On the Vibrio phosphorelay protein LuxU, the nanobody described here covers a largely helical surface, along with the loop at the start of the chain. The patch mixes charged side chains with threonines and hydrophobic residues. Structures and binding outcomes here are all computed predictions, with nothing measured at the bench.

Target sequence: MKAVVNTDKIDELSRDIGEENLPMLFSIFIGELVDYAEALANGPTEQSEAEEQLKAISHSLKSSAASFGAERLCEFATRLDARYKTGEPINTDENRETMITCLHITKDEFIKLTE

Starting nanobody: EVQLVESGGRLVRTGGSLRLSCAASGLSPNPAIMSWFRQAPGKEREVVADIFEIFGGTWHADFVKGRFTISRDNAKNTVYLQMNSLKPEDTAVYYCARYETDRGVYQLHWGQGTQVTVSS

A model of the two together, with the target as the first chain:
Amino acid sequence: MKAVVNTDKIDELSRDIGEENLPMLFSIFIGELVDYAEALANGPTEQSEAEEQLKAISHSLKSSAASFGAERLCEFATRLDARYKTGEPINTDENRETMITCLHITKDEFIKLTE
Amino acid sequence: EVQLVESGGRLVRTGGSLRLSCAASGLSPNPAIMSWFRQAPGKEREVVADIFEIFGGTWHADFVKGRFTISRDNAKNTVYLQMNSLKPEDTAVYYCARYETDRGVYQLHWGQGTQVTVSS
């Protein structure tokens, strides 16, 4: 499966930090994706804590996914972040499961880039 | 068991249009992302477009942006790919896919594919 990555963003990263440092950045990003997927799967049962968790992850991913050109993940994270900012609670089973799905899709795409 | 059945693939001339359908059955109540992929002979399968079940939000690969549109009919559990301004390089088997997570377990389901052939 081809990775769906905005190569302009990868080129930008390569210019900013040096091409030799890209594998390290990809490894860090993959680790973040795995950590978030695990956190959401095993997250708090208290609604207010779960809401804060999903909010924080969505906000963080909006920035990191954009920087790495992970367009599919970036779109979903941006939509959740925007809905939260309008005062809408975002912690639903549907949103959590969809975020976990997006995280796994993106993780698999970036693993292929390191091959 | 999730089952995805694509239809609508056929021979069409360059510049023509075609609409593919993906009928889904055996669906769990869990949220999903539905996608169209394509695979040309001797090439790797590549994603064409996604649609999010929750929001109806869509994403399209740059090589089809402005020409292809993914859409969904919630009442029929059917996803469509409207393909306009078709080019010979769009010739491929088109696959429907469903990404879902159930209680933390990620799964990817594929349909059988439908052949699209674009002639000059």

Residues are numbered sequentially along each chain, not by an antibody scheme. Each mutant makes one replacement in the running best, initially the starting nanobody, and is compared with it.

What changing the binder's Pro31 to Leu does, basically, is cut predicted binding sharply. In CDR1, the first binding loop, the proline rests against target Glu94; with leucine, the nanobody cannot be placed reliably. Proline's ring may hold the loop in a useful shape, and it stays.

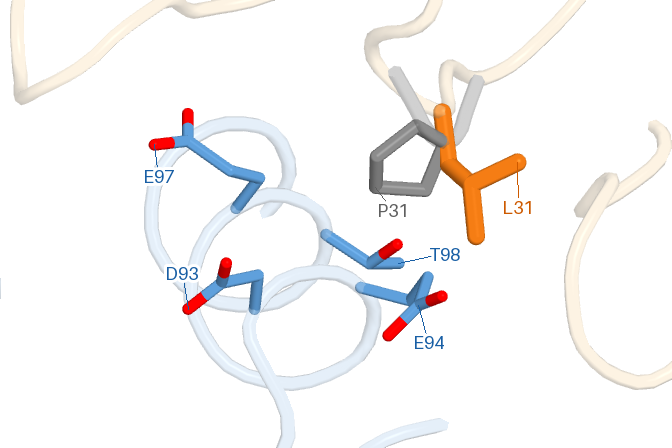
Pro31 to Leu near target Glu94, Glu97 and Thr98, with the old side chain gray, the new one orange and target residues blue. In every panel, a dashed line is a polar contact in that particular model; some don't hold up in repeat predictions, and the text doesn't count them.

If the binder takes on Phe52 to Ala, its engagement with the target will likely be badly impaired. This CDR2 ring lies against target Phe76, Thr98 and Cys102, and the mutant has no convincing docked position. A methyl group probably cannot fill that space.

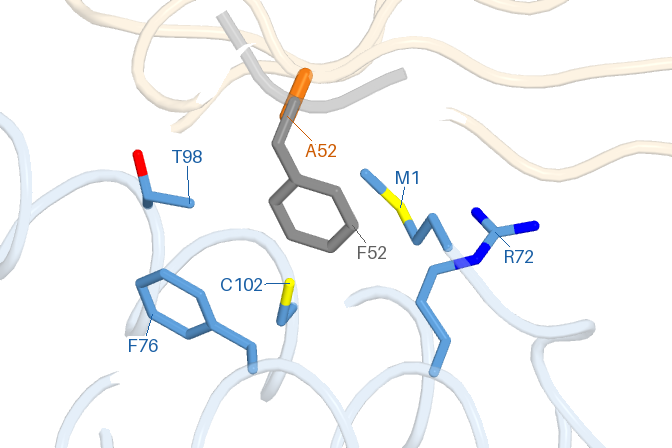
Phe52 to Ala, with target Phe76, Thr98 and Cys102.

Note on Ile54 to Val, also in CDR2: predicted binding goes up a lot. Isoleucine touches target Glu94 and Asn95, while valine keeps only Glu94. Elsewhere, binder Val47 meets target Arg72 and binder Phe52 meets target Glu75, though binder Arg103 loses its backbone hydrogen bond to target Glu97 and binder Asp62 nears the like-charged target Glu71. The smaller side chain may let the surfaces settle together better. This mutant becomes the running best.

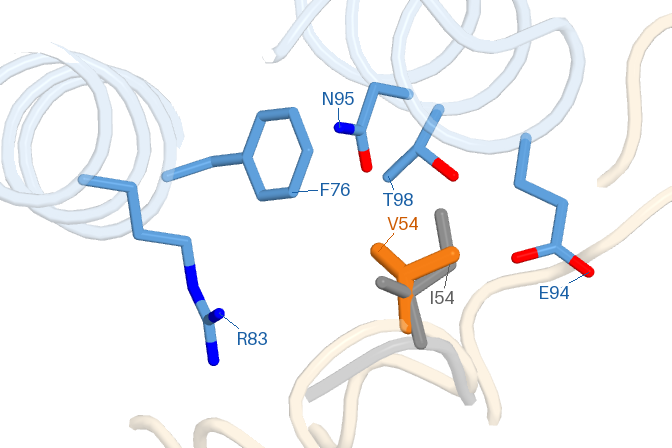
Ile54 to Val, with target Glu94, Asn95 and Thr98.

Changing Asp50 to Gln greatly reduces predicted binding. The CDR2 aspartate forms a salt bridge with target Arg72, and with neutral glutamine no dependable complex emerges.

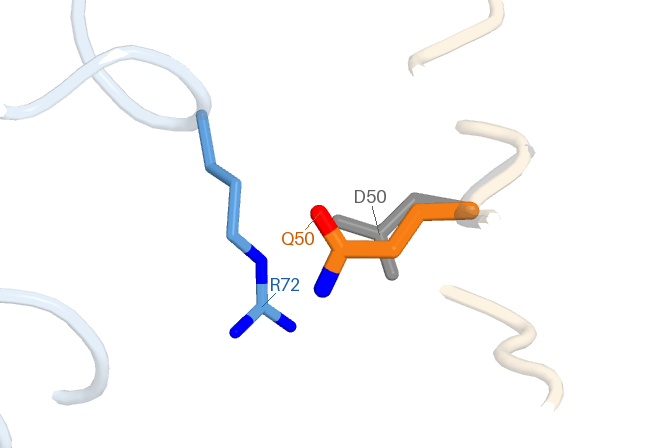
Asp50 to Gln beside target Arg72, overlaid on the earlier pose.

With Asp50 to Asn, engagement will likely be severely impaired. Again the nanobody's placement is uncertain. Asparagine is nearly the size of aspartate, so together these mutants suggest that target Arg72 needs a negative partner.

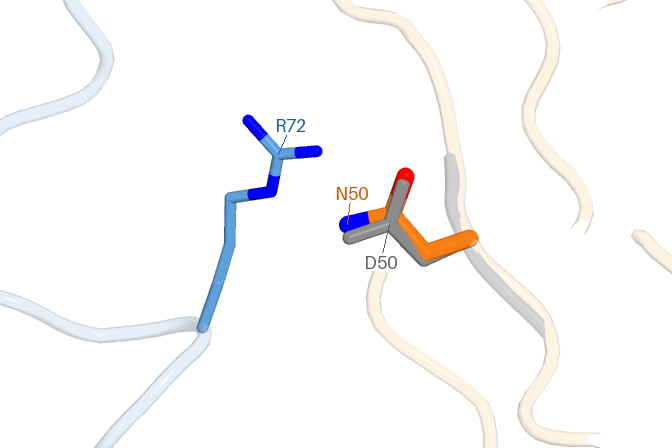
Asp50 to Asn beside target Arg72, overlaid on the earlier pose.

Note on Ile33 to Ser: predicted binding goes down steeply. This CDR1 isoleucine sits on target Thr98 and Thr101, whose methyl groups offer a small greasy surface. Serine, short and polar, probably covers it poorly and yields no trustworthy pose.

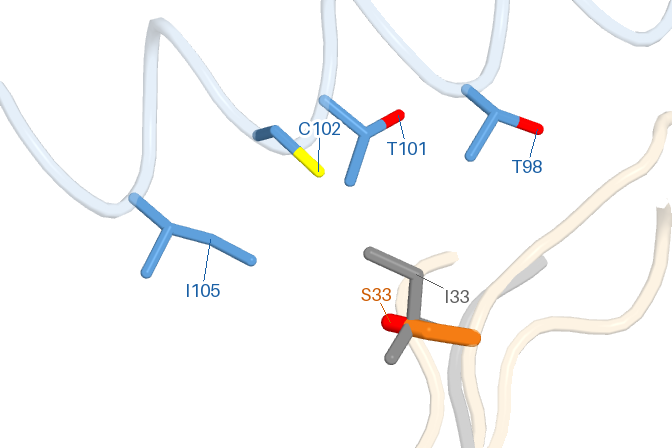
Ile33 to Ser near target Thr98 and Thr101, overlaid on the earlier pose.

What Ile33 to Asn does is weaken modelled binding drastically. Asparagine still touches target Thr101 but lets go of Thr98. The nanobody shifts, making some new contacts while its framework loses others with target Met1, Lys2 and Val4. Both polar replacements point to a need for hydrophobic bulk, and Ile33 stays.

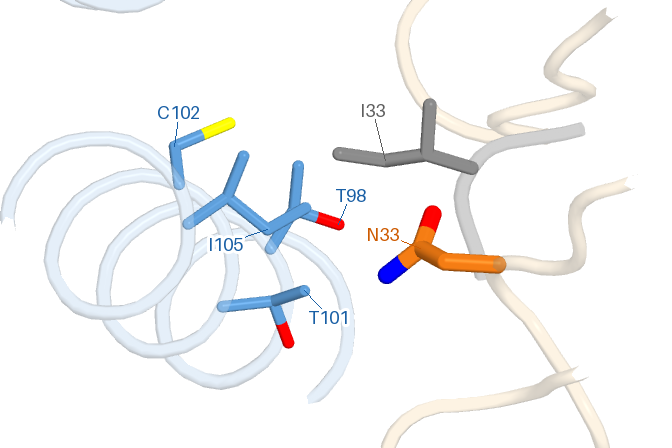
Ile33 to Asn, with target Thr98, Thr101 and Cys102.

If the binder takes on Trp59 to Glu, its engagement will likely suffer heavily. The CDR2 tryptophan spreads over target Val4, Glu71 and Arg72 and hydrogen bonds to Glu71. Glutamate gives that up and puts a negative charge near target Glu75, where repulsion plausibly adds to the cost.

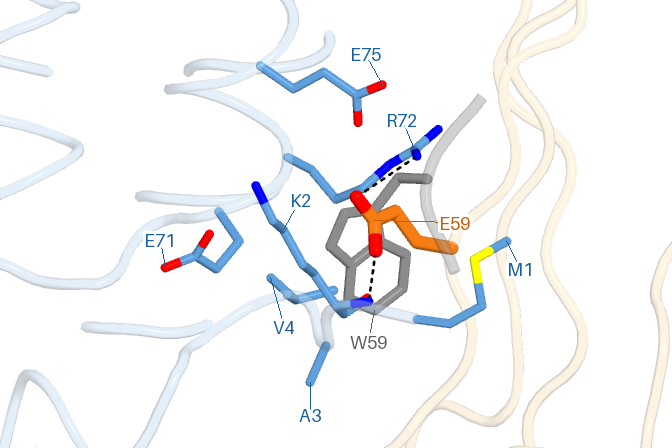
Trp59 to Glu, with target Val4, Glu71, Arg72 and Glu75.

For Trp59 to Asp, computed binding goes far down. Aspartate touches target Met1 and hydrogen bonds to the backbone of target Lys2, but binder Phe37, Arg45 and Val47 lose contacts with that same loop. A small acid seems a poor substitute for the broad ring, which is kept.

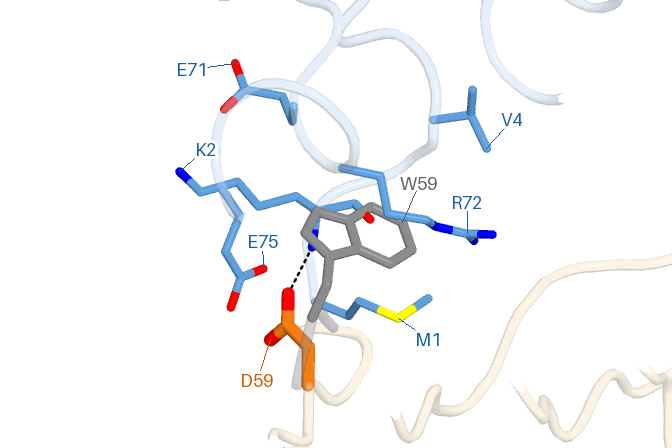
Trp59 to Asp, with target Met1, Lys2 and Val4.

What Phe55 to Arg does, basically, is slash predicted binding. This CDR2 phenylalanine leans on target Phe76, Arg79, Leu80 and Arg83, whereas the mutant finds no settled position. A positive charge is probably unwelcome beside those target arginines.

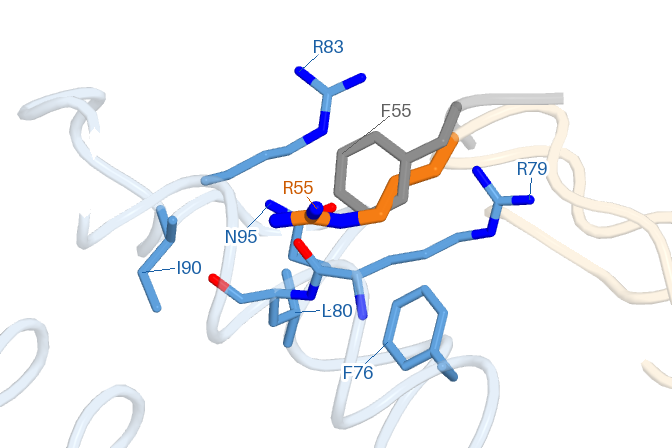
Phe55 to Arg near target Phe76, Arg79 and Arg83, overlaid on the earlier pose.

Give the binder Phe52 to Asn, and engagement is expected to be much poorer. In the running best, the ring contacts target Glu75, Phe76 and Cys102; with asparagine, the docking becomes unreliable. Like alanine, it presumably offers too little nonpolar surface.

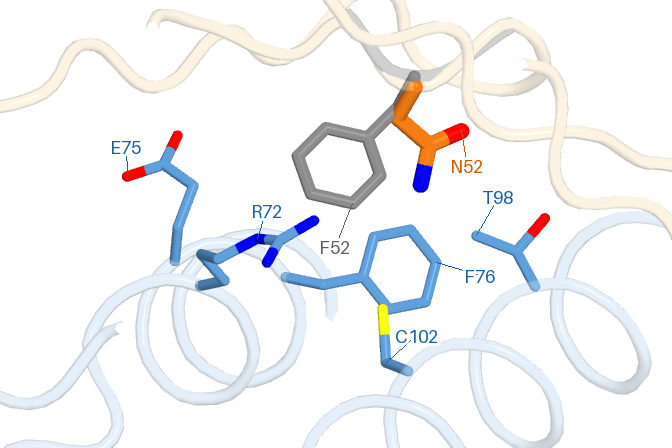
Phe52 to Asn near target Glu75, Phe76 and Cys102, overlaid on the earlier pose.

Note on Tyr99 to Asp: predicted binding falls a long way. This CDR3 tyrosine hydrogen bonds to target Arg72 and lies against target Thr101 and Ile105. Aspartate leaves the nanobody's position in doubt, perhaps because it is too short and polar to do both jobs.

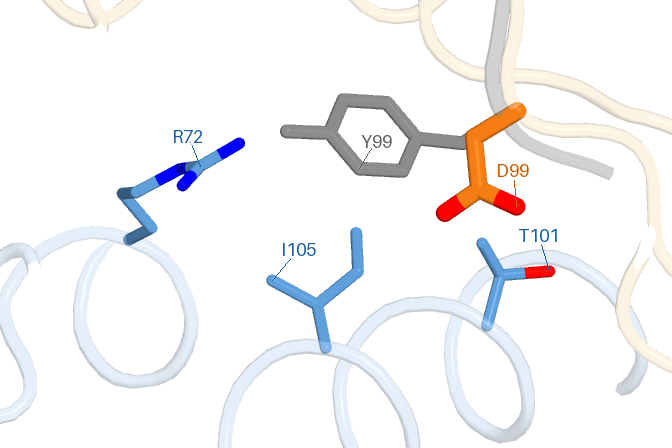
Tyr99 to Asp near target Arg72, Thr101 and Ile105, overlaid on the earlier pose.

What changing the binder's Val54 to Arg does is send predicted binding plunging. Valine rests on target Glu94, so an opposite charge might look attractive, yet no credible bound arrangement appears. Given that valine also beats isoleucine, the site may simply favor something compact.

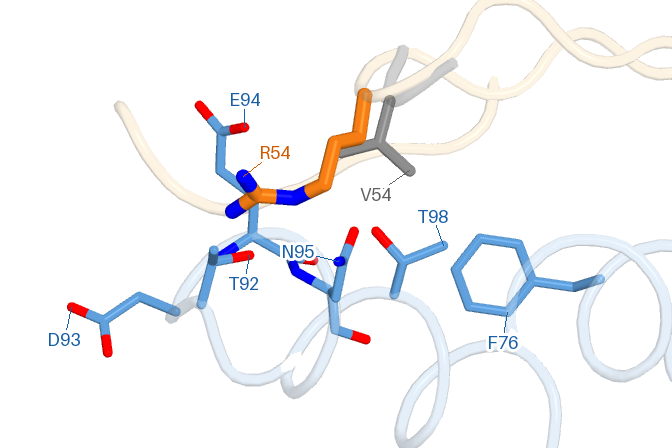
Val54 to Arg near target Glu94 and Asn95, overlaid on the earlier pose.

If the binder takes on Phe52 to Trp, its engagement will likely be impaired. The larger ring keeps target Cys102 but trades target Glu75 and Phe76 for Met1 and Arg72. The nanobody moves, separating binder Ile33 from target Thr98 and breaking framework contacts with target Met1 and Lys2. Size appears to matter as well as aromatic character, and Phe52 stays.

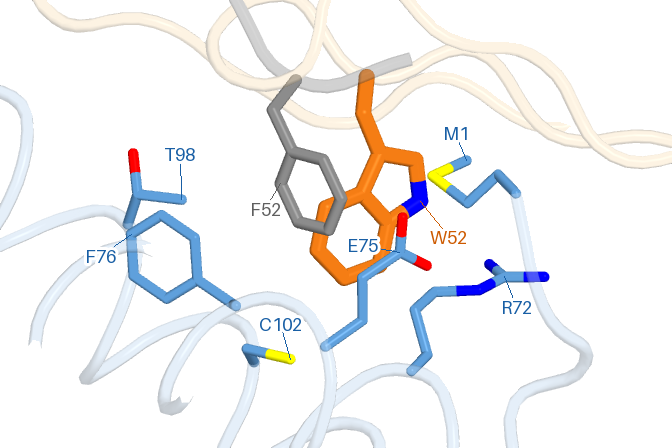
Phe52 to Trp, with target Met1, Arg72, Phe76 and Cys102.

Note on Glu100 to Val, in CDR3: predicted binding goes up. Both side chains only graze target Thr101. Elsewhere, binder Asn30 gains a hydrogen bond to target Glu97, and binder Phe55 loses touch with target Arg79. These small changes do not clearly explain the gain. The mutant, carrying Val54 and Val100, becomes the running best.

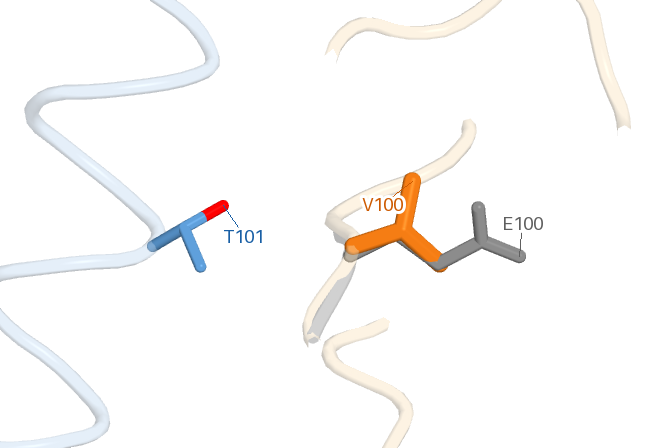
Glu100 to Val beside target Thr101.

What changing the binder's Phe55 to Asp does, basically, is boost predicted binding greatly. The ring's contacts, by now with target Phe76, Leu80, Arg83 and Asn95, give way to a salt bridge with target Arg79. Nearby, binder Val54 picks up target Asn95 and Thr98, and binder Ile33 reaches target Cys102, while binder Pro31 parts from target Glu97. Set beside the poor showing of arginine here, this suggests that complementary charge counts for more than bulk. Asp55 joins the running best.

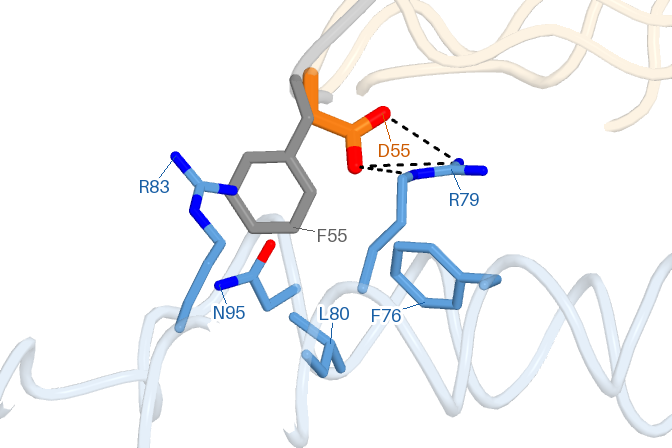
Phe55 to Asp, with target Phe76, Arg79 and Arg83.

If the binder takes on Asn30 to Gly, its engagement will likely be about the same. The CDR1 asparagine hydrogen bonds to target Glu97, which glycine only brushes, but binder Pro31 regains contact with that residue. The bond may be worth little, or the regained contact may make up for it. The running best keeps Asn30.

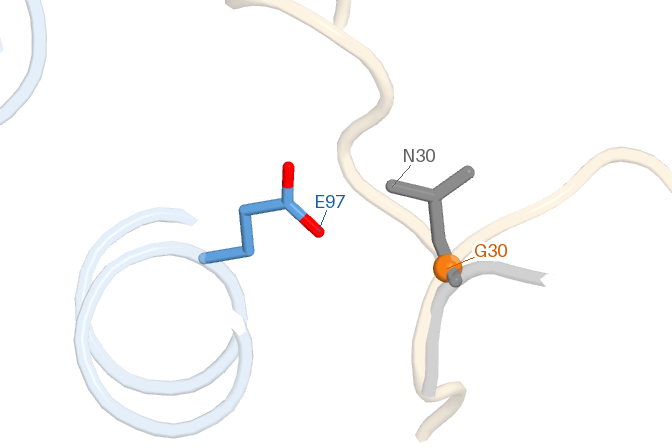
Asn30 to Gly beside target Glu97.

The best design overall combines Ile54 to Val, Phe55 to Asp and Glu100 to Val. It is predicted to bind far better than the starting nanobody, and its interface is modelled with confidence.

Final nanobody: EVQLVESGGRLVRTGGSLRLSCAASGLSPNPAIMSWFRQAPGKEREVVADIFEVDGGTWHADFVKGRFTISRDNAKNTVYLQMNSLKPEDTAVYYCARYVTDRGVYQLHWGQGTQVTVSS

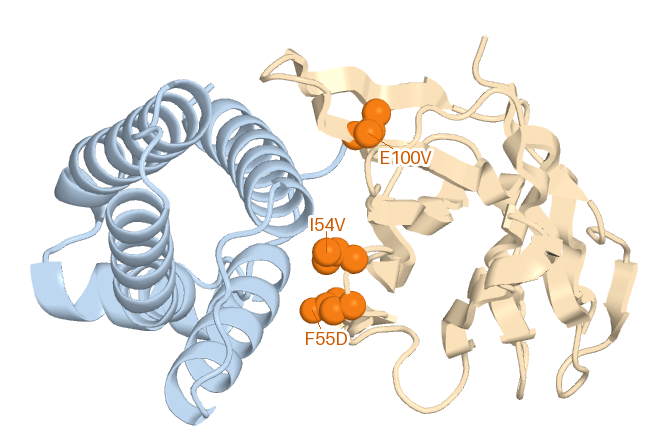
The whole final complex, with the target pale blue, the binder pale orange and the side chains that differ from the start as orange spheres.

So what does this face of LuxU want from a binder? The predictions favor well-fitted hydrophobic side chains flanked by acids that meet the target's arginines. Binder Ile33 and Phe52 together cover target Phe76, Thr98, Thr101 and Cys102, while binder Asp50 and Asp55 pair with target Arg72 and Arg79, respectively. Binder Trp59 and Tyr99 each supply a broad ring and a hydrogen bond. The predictions also favor proline at binder position 31, compact valine at 54 and, for less obvious reasons, valine over glutamate at 100.

They disfavor small or polar side chains at binder positions 33 and 52, an oversized ring at 52, neutral amides at 50, acids at 59 or 99, and arginine at 54 or 55. Mutants that loosen the framework's hold on target Met1, Lys2 and Val4 also fare poorly, so that contact looks worth protecting.